Side-chain swaps in a minibinder against a Flavobacterium substrate-binding protein

The starting design was a 64-residue minibinder that laid one strand and one helix against a substrate-binding domain-containing protein from Flavobacterium.

Target sequence: MPTNLTGTASIIKTLPKQDVYILDQTNNGLNDFPSVHQSFSKDIYAALQKGKLLLSKYKKMILIFPGDKEPLGMVDGFTKFCNDAAFENEIITGFEENTIHKGEVFIIPTDRHLVNVIEQAKRQDLIIGKDFGIISYNDTPLKKVVENGITTISTDFKVMGKTLAAMVLNSGKEQIENPSDLIIRNSL

Starting design: MSSDYYIITVERVKKGGGSSDIPIWLLEFPMNDNMKEFLEEFVEILEENKDDDGDIDITIEPFS

In silico complex, binder last:
């Protein structure tokens, strides 16, 4: 990591293809290897489409994208959705003590920024899911209970494990996109 | 350089003494609920399908 390093792909290419499986993230240098991977651009676009009716109560979409460890496909899919749905949008590289404005919805790939946004909402006495929205990444049991439930975009990690195991057992060589979903909770 | 990768090696020993290592690249996979969900399903299915006269050994090592 990061997944986009050219040096990493060069090392992996020296290995026999039947002995290497790429999990979770891939890049252009790894297109010849079997994989079970996320389709970040397609997944965020589909998730935002699924949430479109809930999103319609908001005025501006903000993606927090630090750029160093998150896949660029998130930017592409986010931007495409906002353009197609005529949503005002912004991409920012971090969130510390930024001001939250009513009508904004934040898409937050990292838990560190999720905490910062929640803390700022408390300082501003804002109601999550009403005054502004939050969509987080990667579903966990914690996301069910924090702030009465955080909406997530999440790949299905159980299916990822099942799919990879099946590929290993059958010596499969496919490149398989793992399924993803929008898990709607009270933060949207 | 610090290690940013993990290799999951699955060794499948077949009848006749052959084996293969299958490195799987995991990026920044701390032991959290997501990694646990992945590993539980992955390991369970591999263990349930050991009826090919072989043992399945799984190791996780940092790679850098």
């Amino acid at each position: 990591m990061p997944t986009n390093l050219t040096g990493t792909a060069s090392i992996i290419k020296t290995l026999p293809k039947q002995d290497v499986y790429i999990l979770d993230q891939t890049n252009n240098g790894l297109n010849d290897f079997p994989s079970v991977h996320q389709s970040f651009s397609k997944d965020i676009y589909a998730a935002l489409q699924k949430g479109k009716l809930l999103l319609s109560k908001y005025k501006k979409m903000i993606l927090i994208f630090p750029g160093d460890k998150e896949p660029l496909g998130m930017v592409d899919g986010f931007t495409k959705f906002c353009n197609d749905a005529a949503f005002e949008n912004e991409i920012i590289t971090g969130f510390e003590e930024n001001t939250i404005h009513k009508g904004e919805v934040f898409i937050i790939p990292t838990d560190r920024h999720l905490v910062n946004v929640i803390e700022q909402a408390k300082r501003q006495d804002l109601i999550i899911g009403k005054d502004f929205g939050i969509i987080s990444y990667n579903d966990t049991p914690l996301k069910k209970v924090v702030e009465n439930g955080i909406t997530t975009i999440s790949t299905d990690f159980k299916v990822m494990g099942k799919t990879l195991a099946a590929m290993v057992l059958n010596s499969g060589k496919e490149q398989i996109e793992n399924p993803s979903d929008l898990i709607i909770r009270n933060s949207l | 350089m610090s290690s940013d990768y993990y290799i999951i090696t699955v060794e499948r020993v077949k009848k006749g003494g052959g084996s293969s290592d299958i490195p799987i690249w995991l990026l920044e996979f701390p032991m959290n609920d997501n990694m646990k969900e992945f590993l539980e399903e992955f390991v369970e299915i591999l263990e349930e399908n050991k009826d090919d006269d072989g043992d399945i050994d799984i190791t996780i090592e940092p790679f850098s």

The binder's second strand paired with a target strand, with Pro23 and Trp25 hydrogen-bonding through their backbones to target Tyr21. The binder's helix set Phe38, Phe42, Ile45 and Leu46 along the target helix running from Phe157 to Leu169. All structures and outcomes here were computed rather than measured, with each change in binding reflecting how a model rated the variant's predicted interface.

The first trial, R12A+I22M+E37K, scored below the starting design and gave no reliable pose. Previously, binder Arg12 had hydrogen-bonded to the backbone of target Leu169, Ile22 had rested on target Tyr21, and Glu37 on target Lys158. A lysine beside Lys158 could be repelled, but the swaps could not be judged separately.

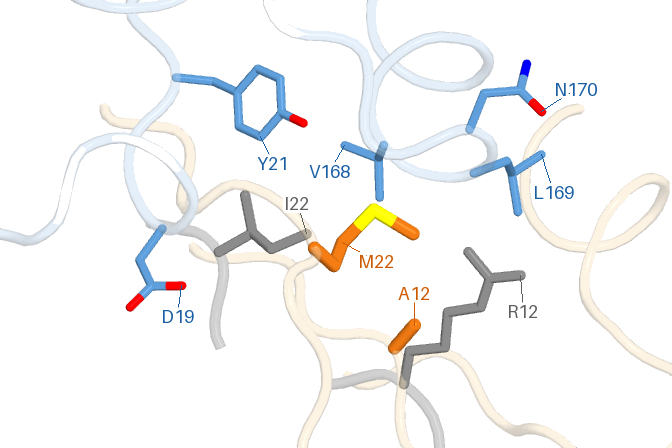
I22M and R12A are overlaid on the earlier pose near target Tyr21 and Leu169, with old side chains gray, new ones orange and target residues blue. These views use one predicted model apiece and draw its polar contacts as dashes; a bond that most other predictions lack is treated as absent in the text.

E28Q scored level with the starting design. The neutral glutamine lay against target Leu5, whereas the glutamate had met target Met1. Binder Ile22 and Pro23 lost their contacts with the target strand, surprisingly at no apparent cost.

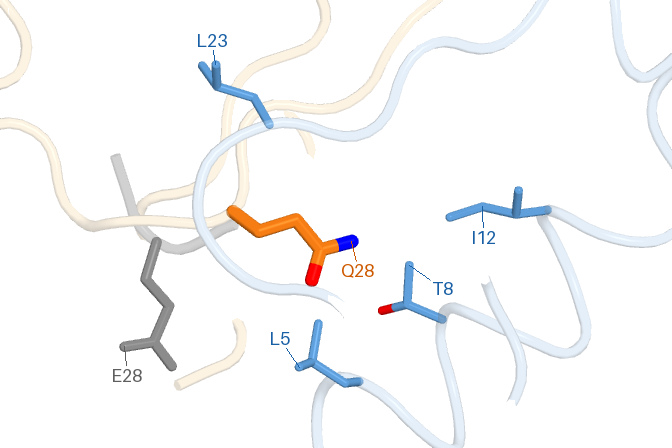
E28Q is shown near target Leu5, Thr8 and Ile12, with the old binder laid onto the new pose.

With E37D, the predicted binding was essentially unchanged. The shorter aspartate kept the negative charge and still lay against target Lys158, so the extra length seemed unnecessary.

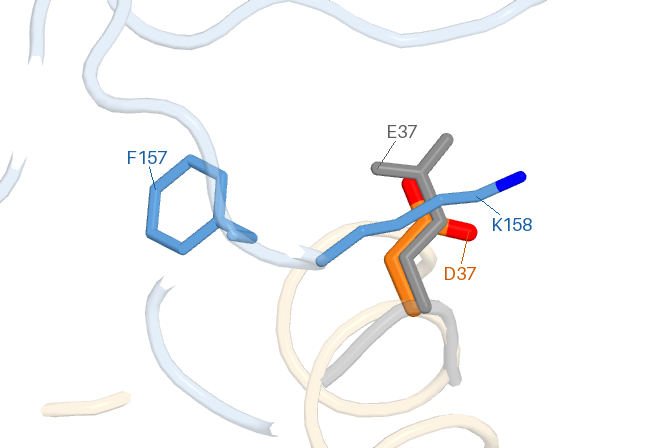
E37D is shown beside target Phe157 and Lys158.

L27V was likewise computed to be neutral. In the loop after the binder's second strand, leucine had only grazed target Met1 and Gln25, and valine only grazed target Leu23. The starting design remained the current lead.

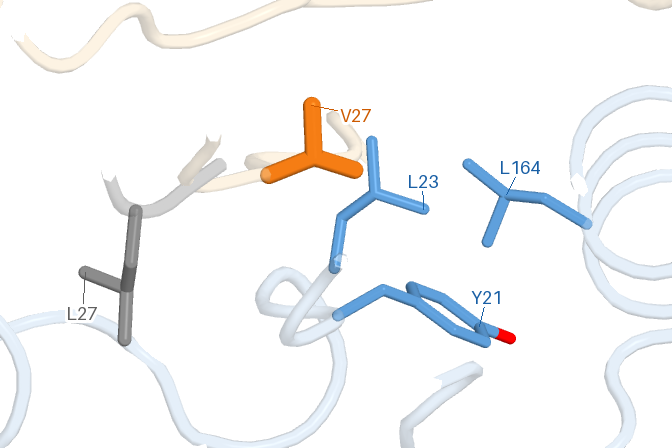
L27V is shown near target Tyr21, Leu23 and Leu164, with the old binder laid onto the new pose.

At the same position, L27G was computed to be favorable and became the current lead. Glycine made no lasting contact itself, but binder Trp25 now reached target Ile22, and binder Phe29 settled on target Leu23 and Met160. Since valine had not helped, glycine's backbone freedom or lack of bulk probably let the loop seat these aromatic neighbors.

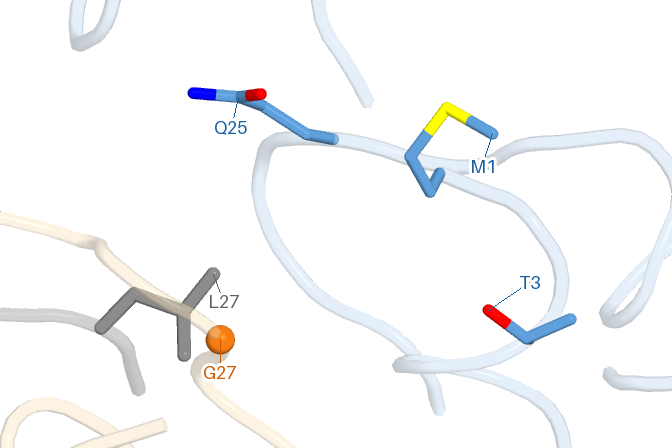
L27G is shown with target Met1, Thr3 and Gln25.

R12Q+E41A scored about the same as the current lead and was not kept. Binder Arg12 had by now lost its hold on the target, and glutamine made none. Ala41 retained target Lys158 and Gly161 but lost Lys162, while binder Pro23 left target Val20 and Phe29 left target Met160. Despite the nearby lysines, a negative charge at position 41 appeared dispensable.

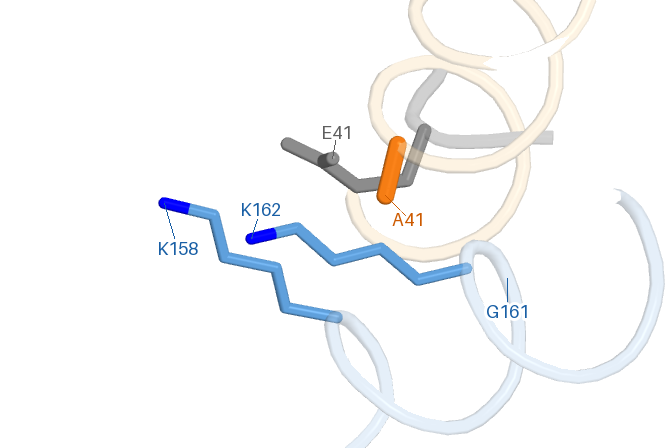
E41A is shown facing target Lys158, Gly161 and Lys162.

The next trial, F42H, scored below the current lead. Histidine covered target Gly161, Leu164 and Ala165 as phenylalanine had, and added hydrogen bonds to the backbones of Gly161 and Ala165. However, binder Ile24 and Trp25 lost contacts with target Tyr21 and Ile22, including a backbone hydrogen bond. A polar ring presumably suited this nonpolar patch poorly, and the new bonds did not compensate.

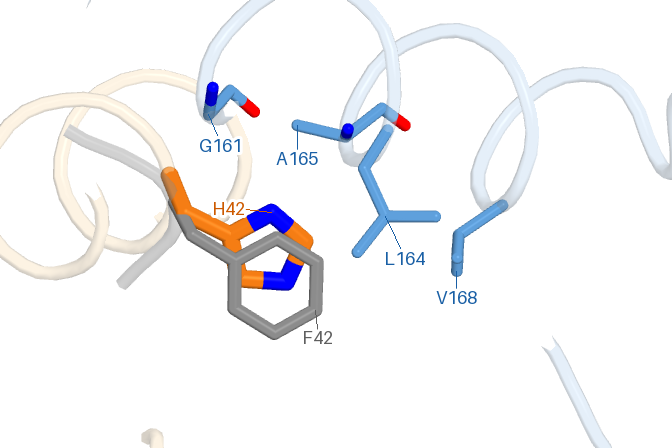
F42H is shown against target Gly161, Leu164, Ala165 and Val168.

I24L was computed to be unfavorable. Isoleucine had bridged target Tyr21 and Leu164, whereas leucine kept Tyr21 but turned to Val168. Binder Ile22 and Pro23 also came away from the target strand. Isoleucine branches next to the backbone and favors strands, so shape may have mattered more here than hydrophobicity alone.

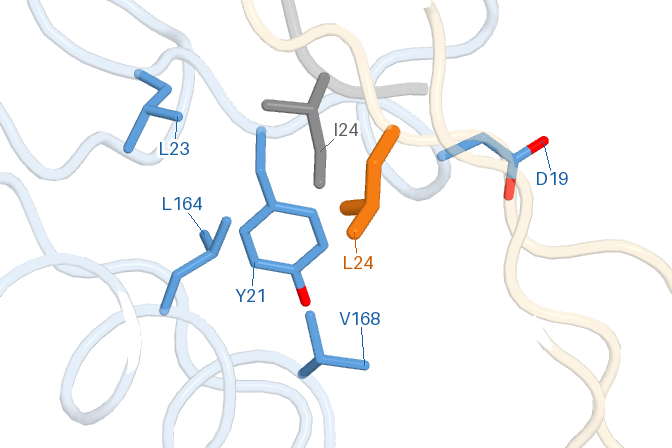
I24L is shown among target Tyr21, Leu23, Leu164 and Val168.

F38M made little difference to the prediction and was set aside. Methionine kept target Leu23, Met160 and Gly161 while trading Leu164 for Phe157. Binder Phe42 gained target Val168, and binder Phe29 lost target Phe157 and Met160. A flexible nonpolar chain could apparently stand in for the ring.

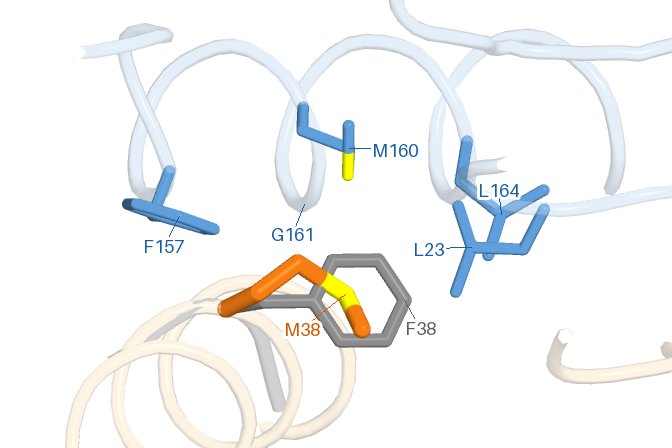
F38M is shown among target Leu23, Phe157, Met160 and Leu164.

P23Y scored above the current lead and replaced it. Proline had touched target Asp19 and Val20 and formed a backbone hydrogen bond with Tyr21. Tyrosine kept that bond, added one to the backbone of Asp19, and lay against target Leu15 and Asp19. Binder Ile24 shifted from target Tyr21 to Leu23. Proline lacks a backbone NH, so replacing it probably helped by extending the strand pairing, perhaps aided by the ring's larger surface.

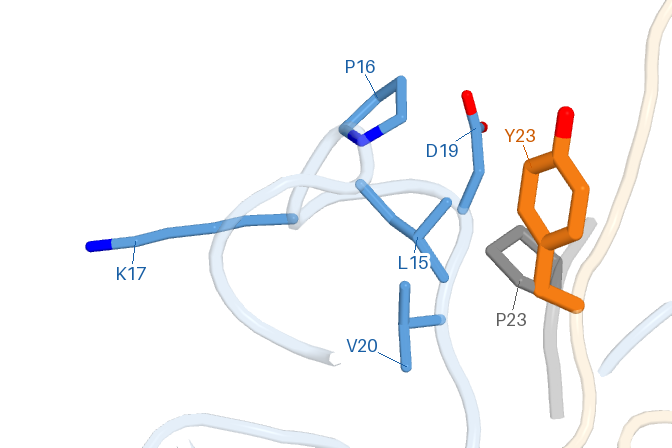
P23Y is shown near target Leu15, Pro16, Asp19 and Val20.

Together, F29Y+F38W+E41Y were computed to be unfavorable. Binder Phe29 had touched target Leu23, Asp24, Phe157 and Met160, but tyrosine retained only Asp24. Trp38 traded target Leu164 for Phe157, and Tyr41 lost target Gly161. Binder Pro30 and Asp33 also left target Phe157 and Pro141, respectively, although binder Glu37 gained Phe157. The larger side chains may have crowded the interface, but none could be singled out.

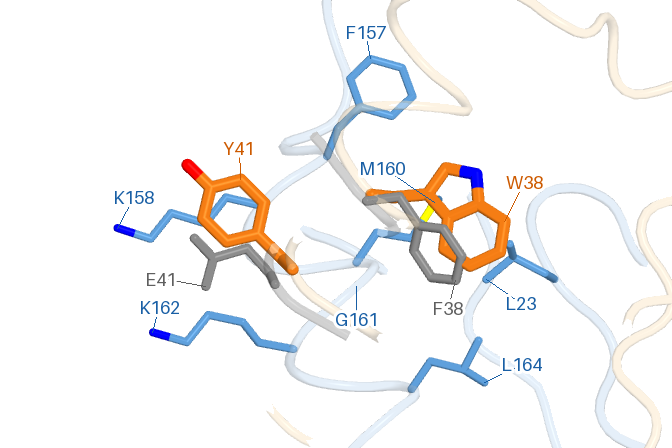
F38W and E41Y are shown along target Phe157, Lys158, Gly161 and Lys162.

F29L+P30K scored below the current lead too. Leu29 kept only target Asp24, and Lys30 gave up proline's contact with target Phe157 to brush the like-charged Lys69. Binder Ile24 lost target Leu23, and Asp33 lost target Pro141. The loop's loss of nonpolar contacts was a plausible cause, though either swap could have been responsible.

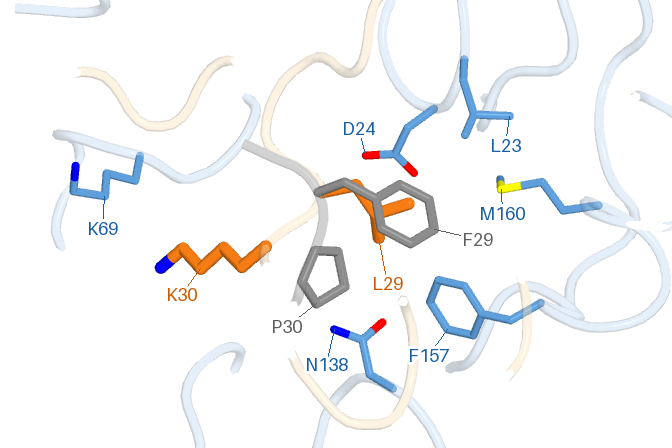
F29L and P30K are shown near target Leu23, Asp24, Lys69 and Phe157.

The combination S20R+E28R+D33E was computed to be favorable and was carried forward. Binder Ser20 had made no consistent contact, but arginine formed a salt bridge with target Asp19 and hydrogen bonds to target Tyr21 and the backbones of Gln18 and Val168. Glu28 had barely reached target Lys69, whereas Arg28 lay against it despite their like charges, bonded to its backbone, and used its own backbone to bond to target Gln25. Glu33 kept aspartate's contact with target Pro141. The arginines' long reach offered a likely explanation, but no swap was tested alone.

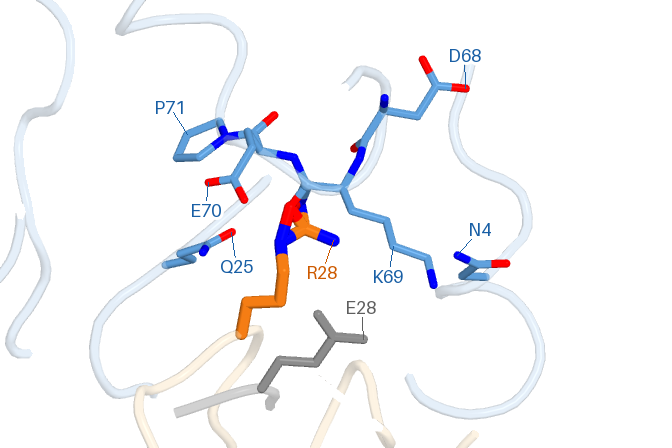
E28R is shown near target Gln25, Asp68, Lys69 and Glu70.

E33L on its own scored below the current lead. Leucine moved from target Pro141, which both aspartate and glutamate had touched, to Thr140. This end of the binder's helix may prefer an acidic residue, though the contacts revealed no charge partner.

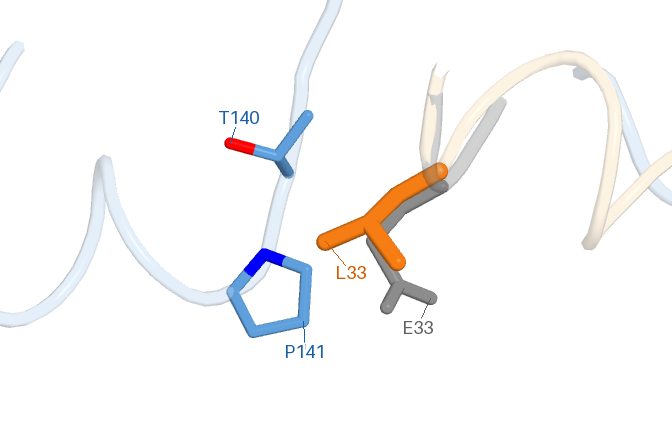
E33L is shown beside target Thr140 and Pro141.

Y23I+W25F+E33L was also computed to be unfavorable. Ile23 preserved the backbone bonds to target Asp19 and Tyr21, but its side chain rested on target Leu15 instead of Asp19 and Val20. The smaller Phe25 kept its backbone bonds and target Ile12 and Ile22 but lost Thr8, and Leu33 again moved to target Thr140. Because E33L had been unfavorable alone, the cost of the strand swaps remained uncertain.

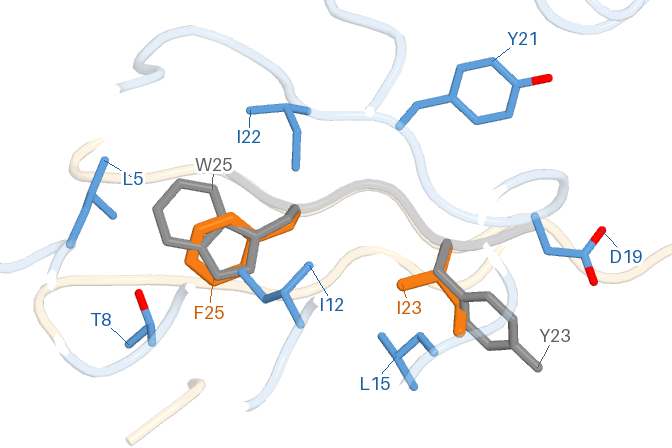
W25F and Y23I are shown near target Thr8, Ile12, Leu15 and Asp19.

S3P+D21R scored above the current lead and was adopted. Neither serine nor proline at binder position 3 held the target, and Arg21, like aspartate before it, only skimmed target Asp19. Binder Asp4 lost a salt bridge to target Lys69, and Arg20 lost its links to target Gln18 and Asp19. Reversing the charge near Asp19 might have eased repulsion, but the contacts did not explain the gain.

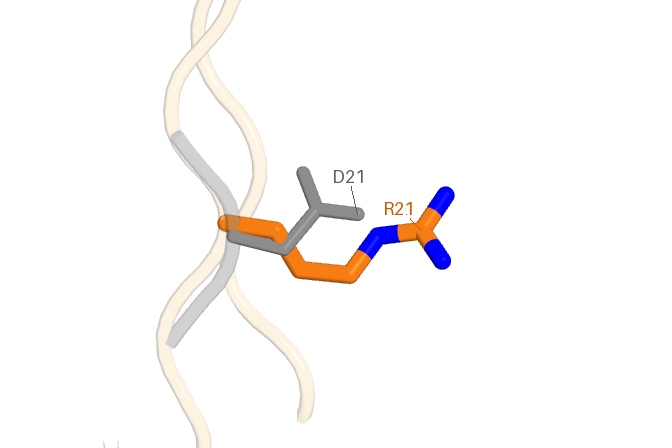
D21R is shown, with no target residue close enough to be drawn.

This variant was the best overall, scoring far above the starting design with a confidently predicted interface. It carried S3P+S20R+D21R+P23Y+L27G+E28R+D33E.

Final design: MSPDYYIITVERVKKGGGSRRIYIWLGRFPMNENMKEFLEEFVEILEENKDDDGDIDITIEPFS

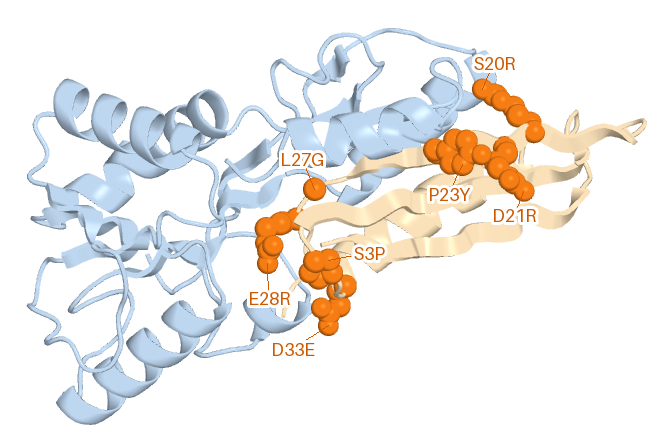
The final complex is shown with the target pale blue, the binder pale orange and the changed side chains as orange spheres.

For this target, the predictions favored a binder strand paired along the backbone of target Asp19 to Leu23. That strand was best served by tyrosine rather than proline at position 23 and isoleucine rather than leucine at 24, with Trp25 covering target Thr8, Ile12 and Ile22. In the following loop they favored glycine at 27, with Phe29 and Pro30 lying on target Phe157.

Along the target helix, the predictions favored nonpolar side chains: phenylalanine or methionine at binder position 38 and phenylalanine at 42. Binder Ile45 and Leu46 completed that face but were never varied. At the edges, the better designs had an acidic residue at 33 and arginines at 20, 21 and 28, although the arginines' individual contributions were unresolved. The swaps to avoid were histidine at 42, leucine at 24 or 33 and, less certainly, replacing Phe29 or crowding the helix with larger rings.